Side-chain edits in a minibinder for a bacterial cyclic nucleotide-binding protein

The target was a bacterial protein containing a cyclic nucleotide-binding domain, with this sequence: MKKLEFKSGQYIFKAGDKGEDLFLLMNGDVGVFLPTNDTKEPNFKVGVNEVFGEMGVIEDKPRMASIRCMSDATVMALSKSEFDIRVEKADPFIRALLRILSQTVRNLQDKK

Its site combined a largely hydrophobic helical surface with neighbouring strands and loops. A 71-residue minibinder lay across it with two helices, starting from this sequence: GLFAEFEQRLLPLLAETQKKMEDKAAEYDASIAAGLDPELTSMLKYEMKTGLVIPFLFAAQEEQEKYEAAQ

Predicted starting complex, target first:
């Protein structure tokens, strides 16, 4: 994993960019801007200790949104291969909990 | 035993992650209901799987390492 530091106002990536890294927000205020957002206010915020940017890695698609630092921020960049290796080394109990979390995501997506 | 303690330390992490997933889903659902780019916002909601799962994995593996070091 690689530590990256950004200044307020900098973009980590923009909508339409190609990229192969996932990012973990370590500290700072980071906003998500949909392509239709012409304002200075983000549509959503990335929480500290949350990962973003996975669609470009998992589905090999352009970035869907712009990610802009609203303060100075520190992120960790990691590749999909680094993520896959960590899953392979995880204790079987941890892997079972990952399956529970995957089901939680599916349930929240299909809630009706 | 030490392994049972390891497992019990992971349960609060799991519950915390599920709570974050619920809160994030509610935020995205409100934006979708408001009509703010619903297709793209729905795709962002789907990305919760890796966006919140990865930090859980890291925290859980940190606990695994502590347990192994305590052997």
């Amino acid at each position: 994993m690689k530590k990256l530091e950004f200044k307020s106002g900098q973009y980590i990536f923009k909508a339409g960019d190609k990229g192969e890294d996932l990012f973990l927000l370590m500290n700072g205020d980071v906003g998500v801007f949909l392509p239709t957002n012409d304002t200075k206010e983000p549509n959503f915020k990335v929480g500290v200790n949350e990962v973003f940017g996975e669609m470009g890695v998992i589905e090999d698609k352009p970035r869907m949104a712009s990610i802009r630092c609203m303060s100075d921020a520190t992120v960790m960049a990691l590749s999909k291969s680094e993520f896959d290796i960590r899953v392979e080394k995880a204790d079987p109990f941890i892997r079972a909990l990952l399956r529970i979390l995957s089901q939680t995501v599916r349930n929240l997506q299909d809630k009706k | 035993g030490l392994f049972a303690e390891f497992e019990q330390r992971l349960l609060p992490l799991l519950a915390e992650t599920q709570k974050k997933m619920e809160d994030k889903a509610a935020e995205y659902d409100a934006s979708i209901a408001a009509g703010l780019d619903p297709e793209l916002t729905s795709m962002l909601k789907y990305e919760m799987k890796t966006g919140l799962v990865i930090p859980f994995l890291f925290a859980a593996q940190e606990e695994q390492e502590k347990y192994e070091a305590a052997q």

All structures and binding effects described here were computed, and none was measured.

The binder's first helix followed the target helix running from Phe93 to Gln109, then reached the target's Phe44. Its second helix ran back past the target's Met64, Glu54, Val51 and Arg86. Each trial made one edit to the reference, meaning the best design up to that point.

Trial 1. The predicted interaction of the P55V variant lost a great deal of strength against the reference. The binder's Pro55, in the second helix, had rested on the target strand at Asn49, Glu50 and Val51. With valine, the binder could not be placed reliably, so its new contacts were unknown. A branched side chain may have fitted poorly so close to the strand. Proline stayed.

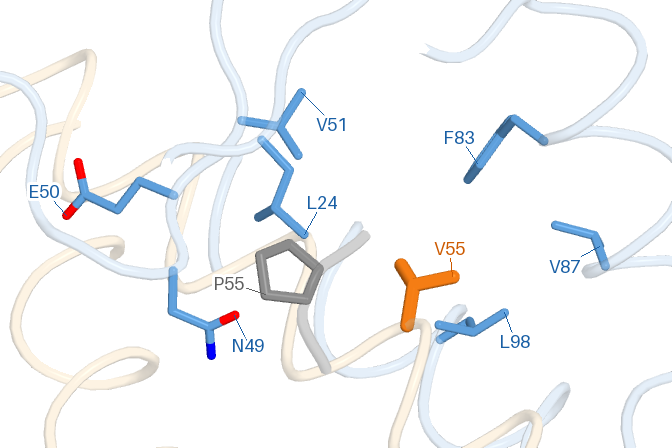
P55V laid onto the earlier pose near target Asn49, Glu50 and Val51, with the old side chain gray, the new one orange and target residues blue. These views use one predicted model apiece and draw its polar contacts as dashes; the text goes by what most predictions agree on, which may be fewer bonds.

Trial 2. Set against the reference, L40F was computed to bind far more weakly. Leu40, early in the binder's second helix, had touched the target's loop residues Pro35 and Met64, whereas phenylalanine lay against the target's Leu34 and Phe44. The change of partners suggested that the rigid ring could not occupy the space leucine had filled. The edit was dropped.

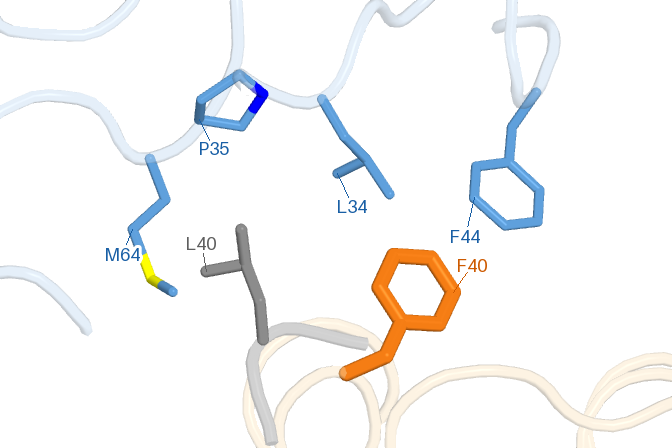
L40F among target Leu34, Pro35, Phe44 and Met64.

Trial 3. Following F56G, the target was expected to be bound far worse than by the reference. Phe56, in the binder's second helix, had covered the target's Leu97, Leu98 and Leu101, and no dependable complex emerged without it. Glycine offers no side chain to a hydrophobic patch and also destabilizes helices, so either effect could have contributed. Phenylalanine was kept.

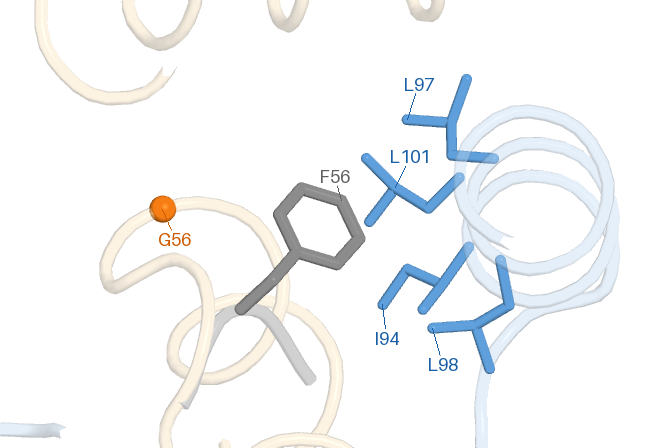
F56G laid onto the earlier pose, beside target Ile94, Leu97, Leu98 and Leu101.

Trial 4. With Q61S in place, the target was predicted to be held more weakly. Gln61, late in the binder's second helix, had lain against the target's Arg86 and hydrogen-bonded to its backbone. Serine only grazed the target's Arg86 and Ile94, and was probably too short to make that bond. Contacts also shifted elsewhere, and the edit was set aside.

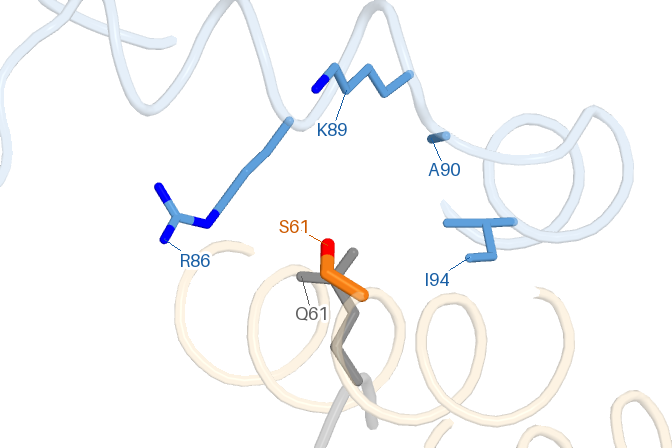
Q61S near target Arg86, Lys89, Ala90 and Ile94.

Trial 5. For F56I, modelled binding deteriorated sharply versus the reference. The binder's position on the target became uncertain once the ring over the target's Leu97, Leu98 and Leu101 was gone. Taken with the glycine result, this implied that hydrophobic character alone was insufficient, and that the patch called for the reach or flat face of phenylalanine, which stayed.

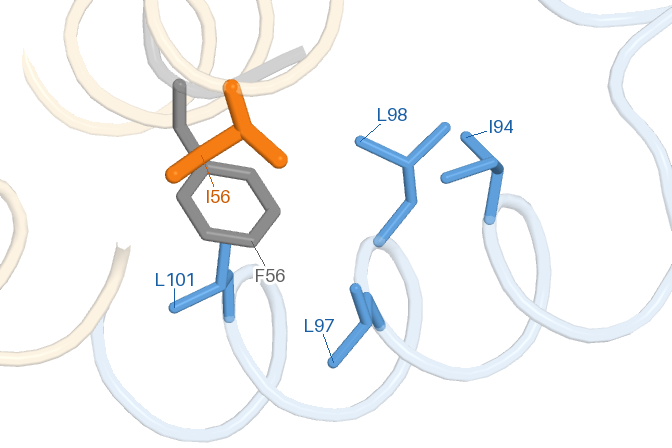
F56I beside target Ile94, Leu97, Leu98 and Leu101.

Trial 6. Carrying A25I, the binder was greatly impaired in predicted binding relative to the reference. Ala25, in its first helix, had sat against the target's Leu108. The variant gave no trustworthy arrangement to inspect, but a gap suited to a methyl group may have been too narrow for isoleucine. Alanine was retained.

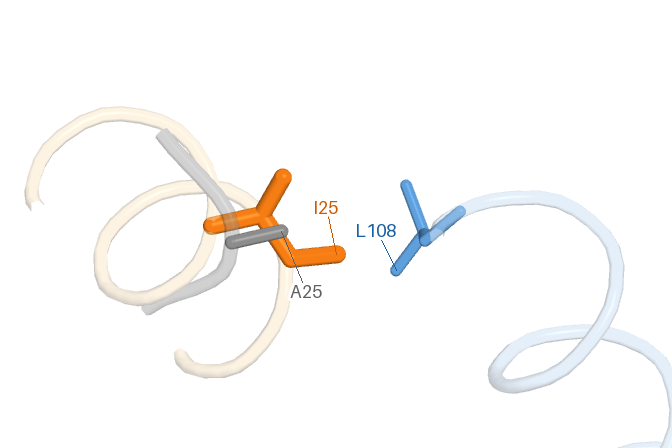
A25I laid onto the earlier pose, next to target Leu108.

Trial 7. The computed interaction of the F3R variant gained strength over the reference. Phe3, near the start of the binder's first helix, had had no lasting contact with the target, while arginine formed a salt bridge with the target's Asp91. This charge pair plausibly explained the gain, although the wider interface moved too: the binder's Leu36 met the target's Leu34 and Phe44, and the binder's Thr50 and Gly51 each lost a hydrogen bond. F3R was carried forward.

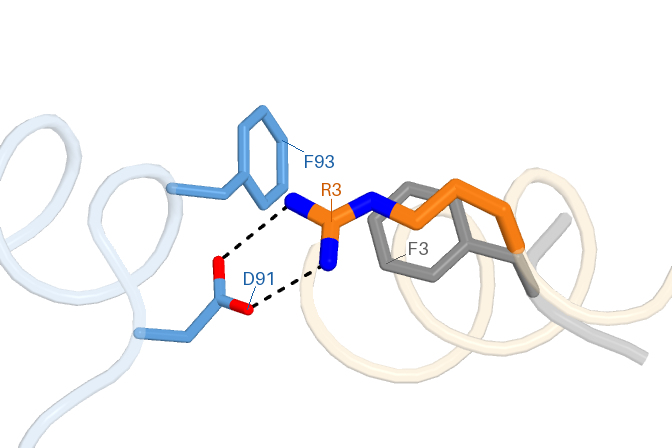
F3R near target Asp91 and Phe93.

Trial 8. Compared with the new reference, S31A was predicted to bind more strongly. Both serine and alanine, at the end of the binder's first helix, touched the target's Phe44, so the contacts alone did not explain the difference. Alanine favors helices more than serine does, and its methyl group may have better suited the aromatic ring. S31A joined F3R in the reference.

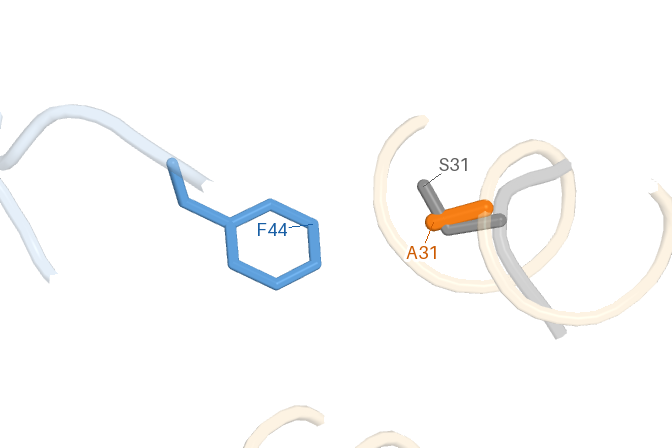
S31A beside target Phe44.

Trial 9. After R3K, the target was expected to be bound about as well as by the reference. Lysine preserved the salt bridge to the target's Asp91, although a hydrogen bond from the backbone of the binder's Gly51 to the target's Glu54 disappeared. Positive charge seemed to matter more than the group that carried it. Arginine stayed.

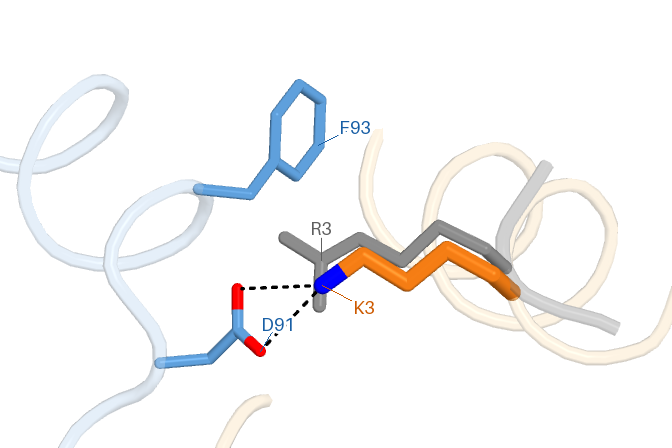
R3K near target Asp91 and Phe93.

Trial 10. With Y46F, the modelled binder held the target about equally tightly. Either ring at this second-helix position lay against the target's Met55, Val105 and Gln109, and the backbone hydrogen bond to that glutamine persisted. The hydroxyl therefore appeared dispensable, but removing it brought no advantage, and tyrosine remained.

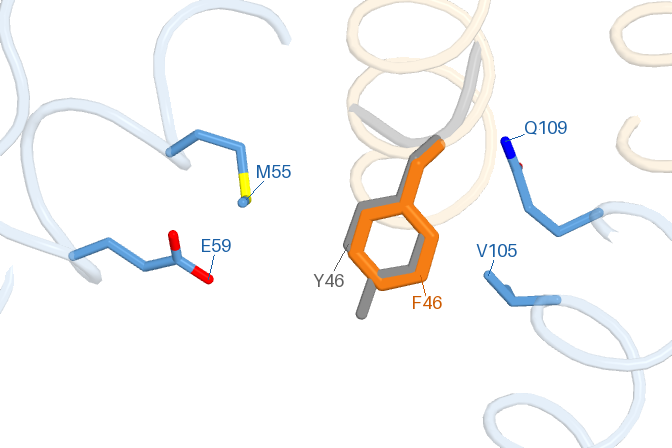
Y46F among target Met55, Glu59, Val105 and Gln109.

Trial 11. For Y28F, predicted binding held roughly steady versus the reference. Tyr28, in the binder's first helix, had leaned on the target's Phe44, and phenylalanine did the same. Here too the ring probably supplied the useful contact. The reference did not change.

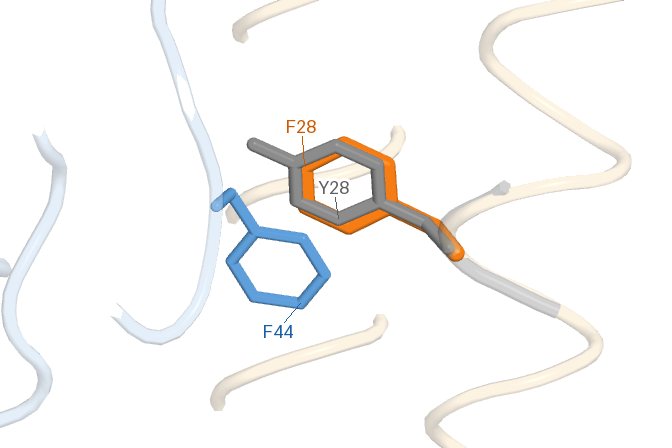
Y28F beside target Phe44.

Trial 12. Carrying L57R, the binder was severely impaired in computed binding. Leu57, in its second helix, had contacted the target's Phe83 and Arg86. Arginine instead touched the target's Val87 and Leu98 and hydrogen-bonded to the backbone of its Arg86, while several other contacts rearranged. The cost of placing a charge among hydrophobic residues likely outweighed the new bond, and the edit was discarded.

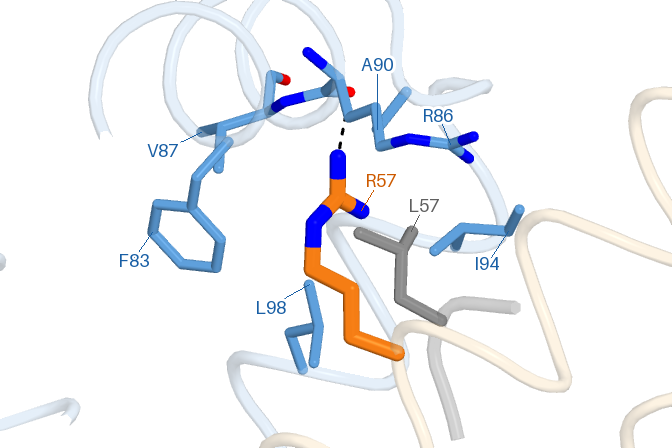
L57R among target Phe83, Arg86, Val87 and Leu98.

Trial 13. The modelled interaction of the P55S variant gained strength over the reference. By this stage the binder's Pro55 only brushed the target's Asn49 and Val51, whereas serine hydrogen-bonded to the backbone of both. A small polar side chain apparently satisfied this strand in a way that neither proline nor valine could. Among other shifts, the binder's Lys20 gained a salt bridge with the target's Glu50, and the binder's Leu14 lost some packing. P55S was carried forward.

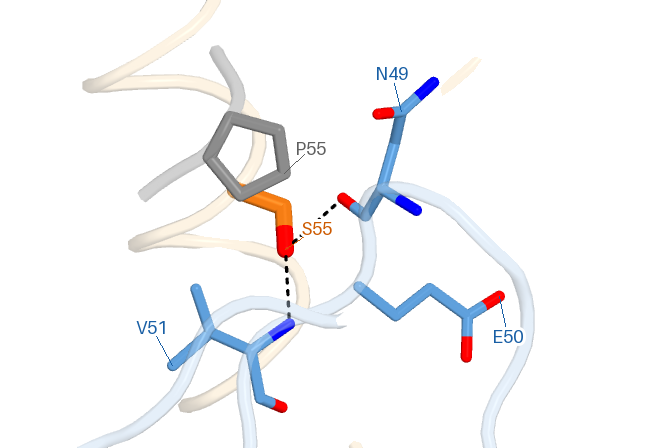
P55S beside target Asn49, Glu50 and Val51.

Trial 14. Against this reference, F58Y was predicted to bind more weakly. Phe58, in the binder's second helix, had nestled among the target's Leu22, Val51, Leu78 and Arg86, and tyrosine kept only the Leu78 and Arg86 contacts. Its hydroxyl was perhaps unwelcome in such nonpolar surroundings, since burying that group usually requires a hydrogen-bond partner. Phenylalanine was kept.

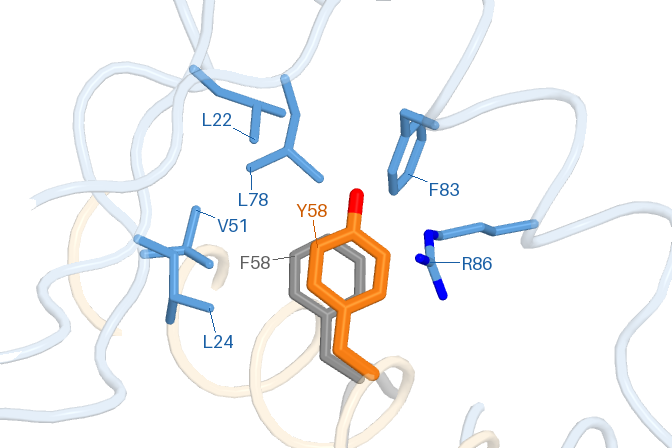
F58Y among target Leu22, Val51, Leu78 and Arg86.

Trial 15. Following Q18L, the target was computed to be bound worse than by the reference. Gln18, in the binder's first helix, had hydrogen-bonded to the target's Thr104. Leucine traded that bond for packing against the target's Leu101 and Thr104, and the binder's Glu22 and Ala25 lost touch with the target's Leu108. The polar contact may have helped to seat the helix. The edit was dropped.

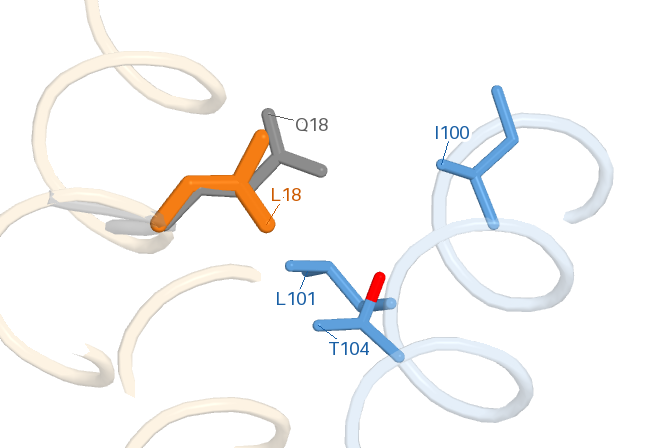
Q18L near target Ile100, Leu101 and Thr104.

Trial 16. With M43E in place, the target was expected to be held about as tightly as before. Methionine and glutamate, in the binder's second helix, both touched the target's Met64. Glutamate's methylene groups may have maintained the contact while its charge faced water. Methionine stayed.

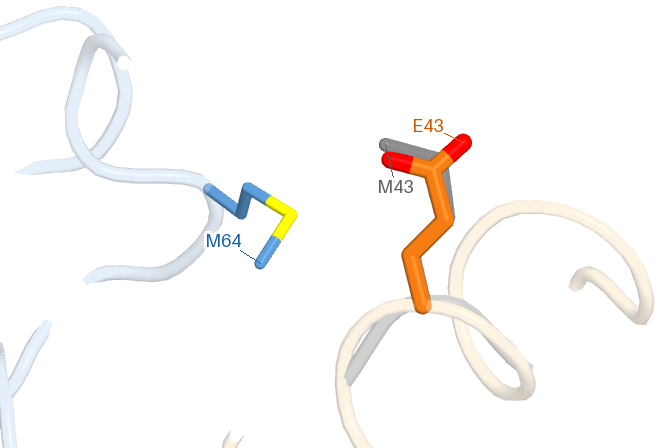
M43E beside target Met64.

Trial 17. For S42Q, modelled binding stayed about level with the reference. At this second-helix position of the binder, both residues hydrogen-bonded to the target's Gln109 through backbone and side chain. Polar residues of different lengths thus seemed acceptable, and serine remained.

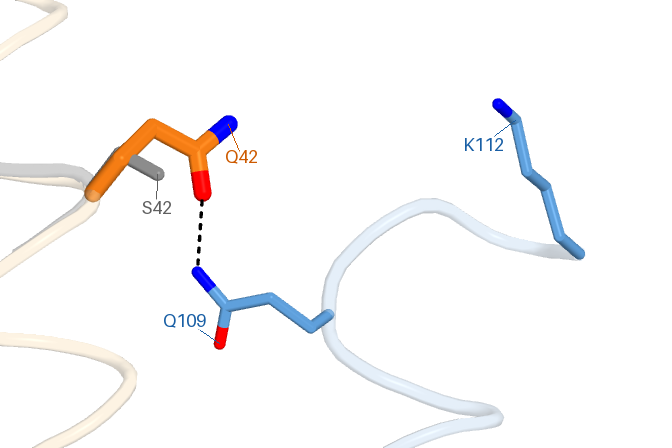
S42Q near target Gln109 and Lys112.

Trial 18. Carrying L10F, the binder was impaired in predicted binding relative to the reference. Like leucine, phenylalanine at this first-helix position met the target's Phe93, Ile94 and Leu97. The binder's neighbouring Phe6, however, lost the target's Ile94, while the binder's Leu57 picked up the target's Val87. The larger ring may have crowded an already filled patch. Leucine was retained.

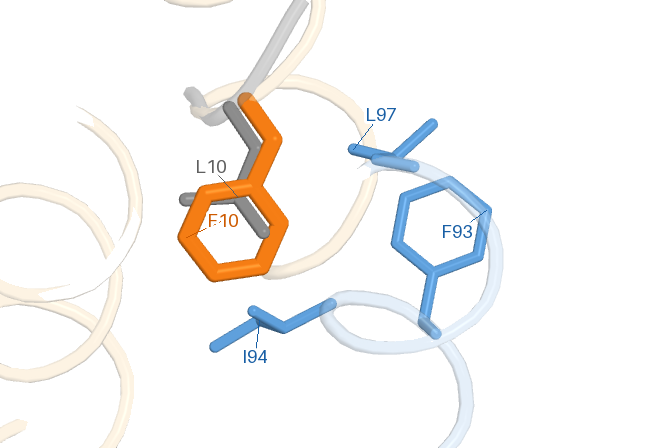
L10F among target Phe93, Ile94 and Leu97.

The best design of the series carried F3R/S31A/P55S. It had a confidently modelled interface and was predicted to bind far better than the start. Its sequence was: GLRAEFEQRLLPLLAETQKKMEDKAAEYDAAIAAGLDPELTSMLKYEMKTGLVISFLFAAQEEQEKYEAAQ

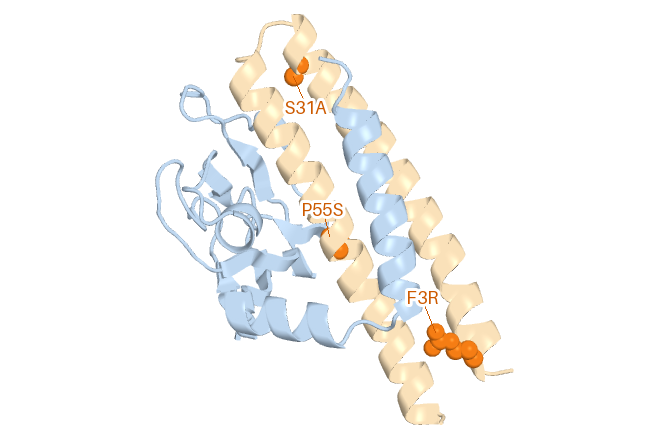
The whole final complex, with the target pale blue, the binder pale orange and the side chains of F3R/S31A/P55S as orange spheres.

For this target, the predictions favored a closely fitted hydrophobic core: the binder's Phe56 over the target's Leu97, Leu98 and Leu101, accompanied on the binder by Leu57, Phe58, Leu10 and Leu40. Around that core they favored a positive charge at binder position 3 for the target's Asp91, serine at 55 for the strand backbone, and glutamines at 18 and 61 for the target's Thr104 and Arg86. Alanine was preferred at binder positions 25 and 31, facing the target's Leu108 and Phe44.

Binder positions 28 and 46 accepted tyrosine or phenylalanine, 42 serine or glutamine, and 43 methionine or glutamate. The predictions argued against extra bulk at 10, 25 and 40, valine at 55, loss of the ring at 56, arginine at 57, a hydroxyl on the ring at 58, and giving up the hydrogen bonds at 18 and 61.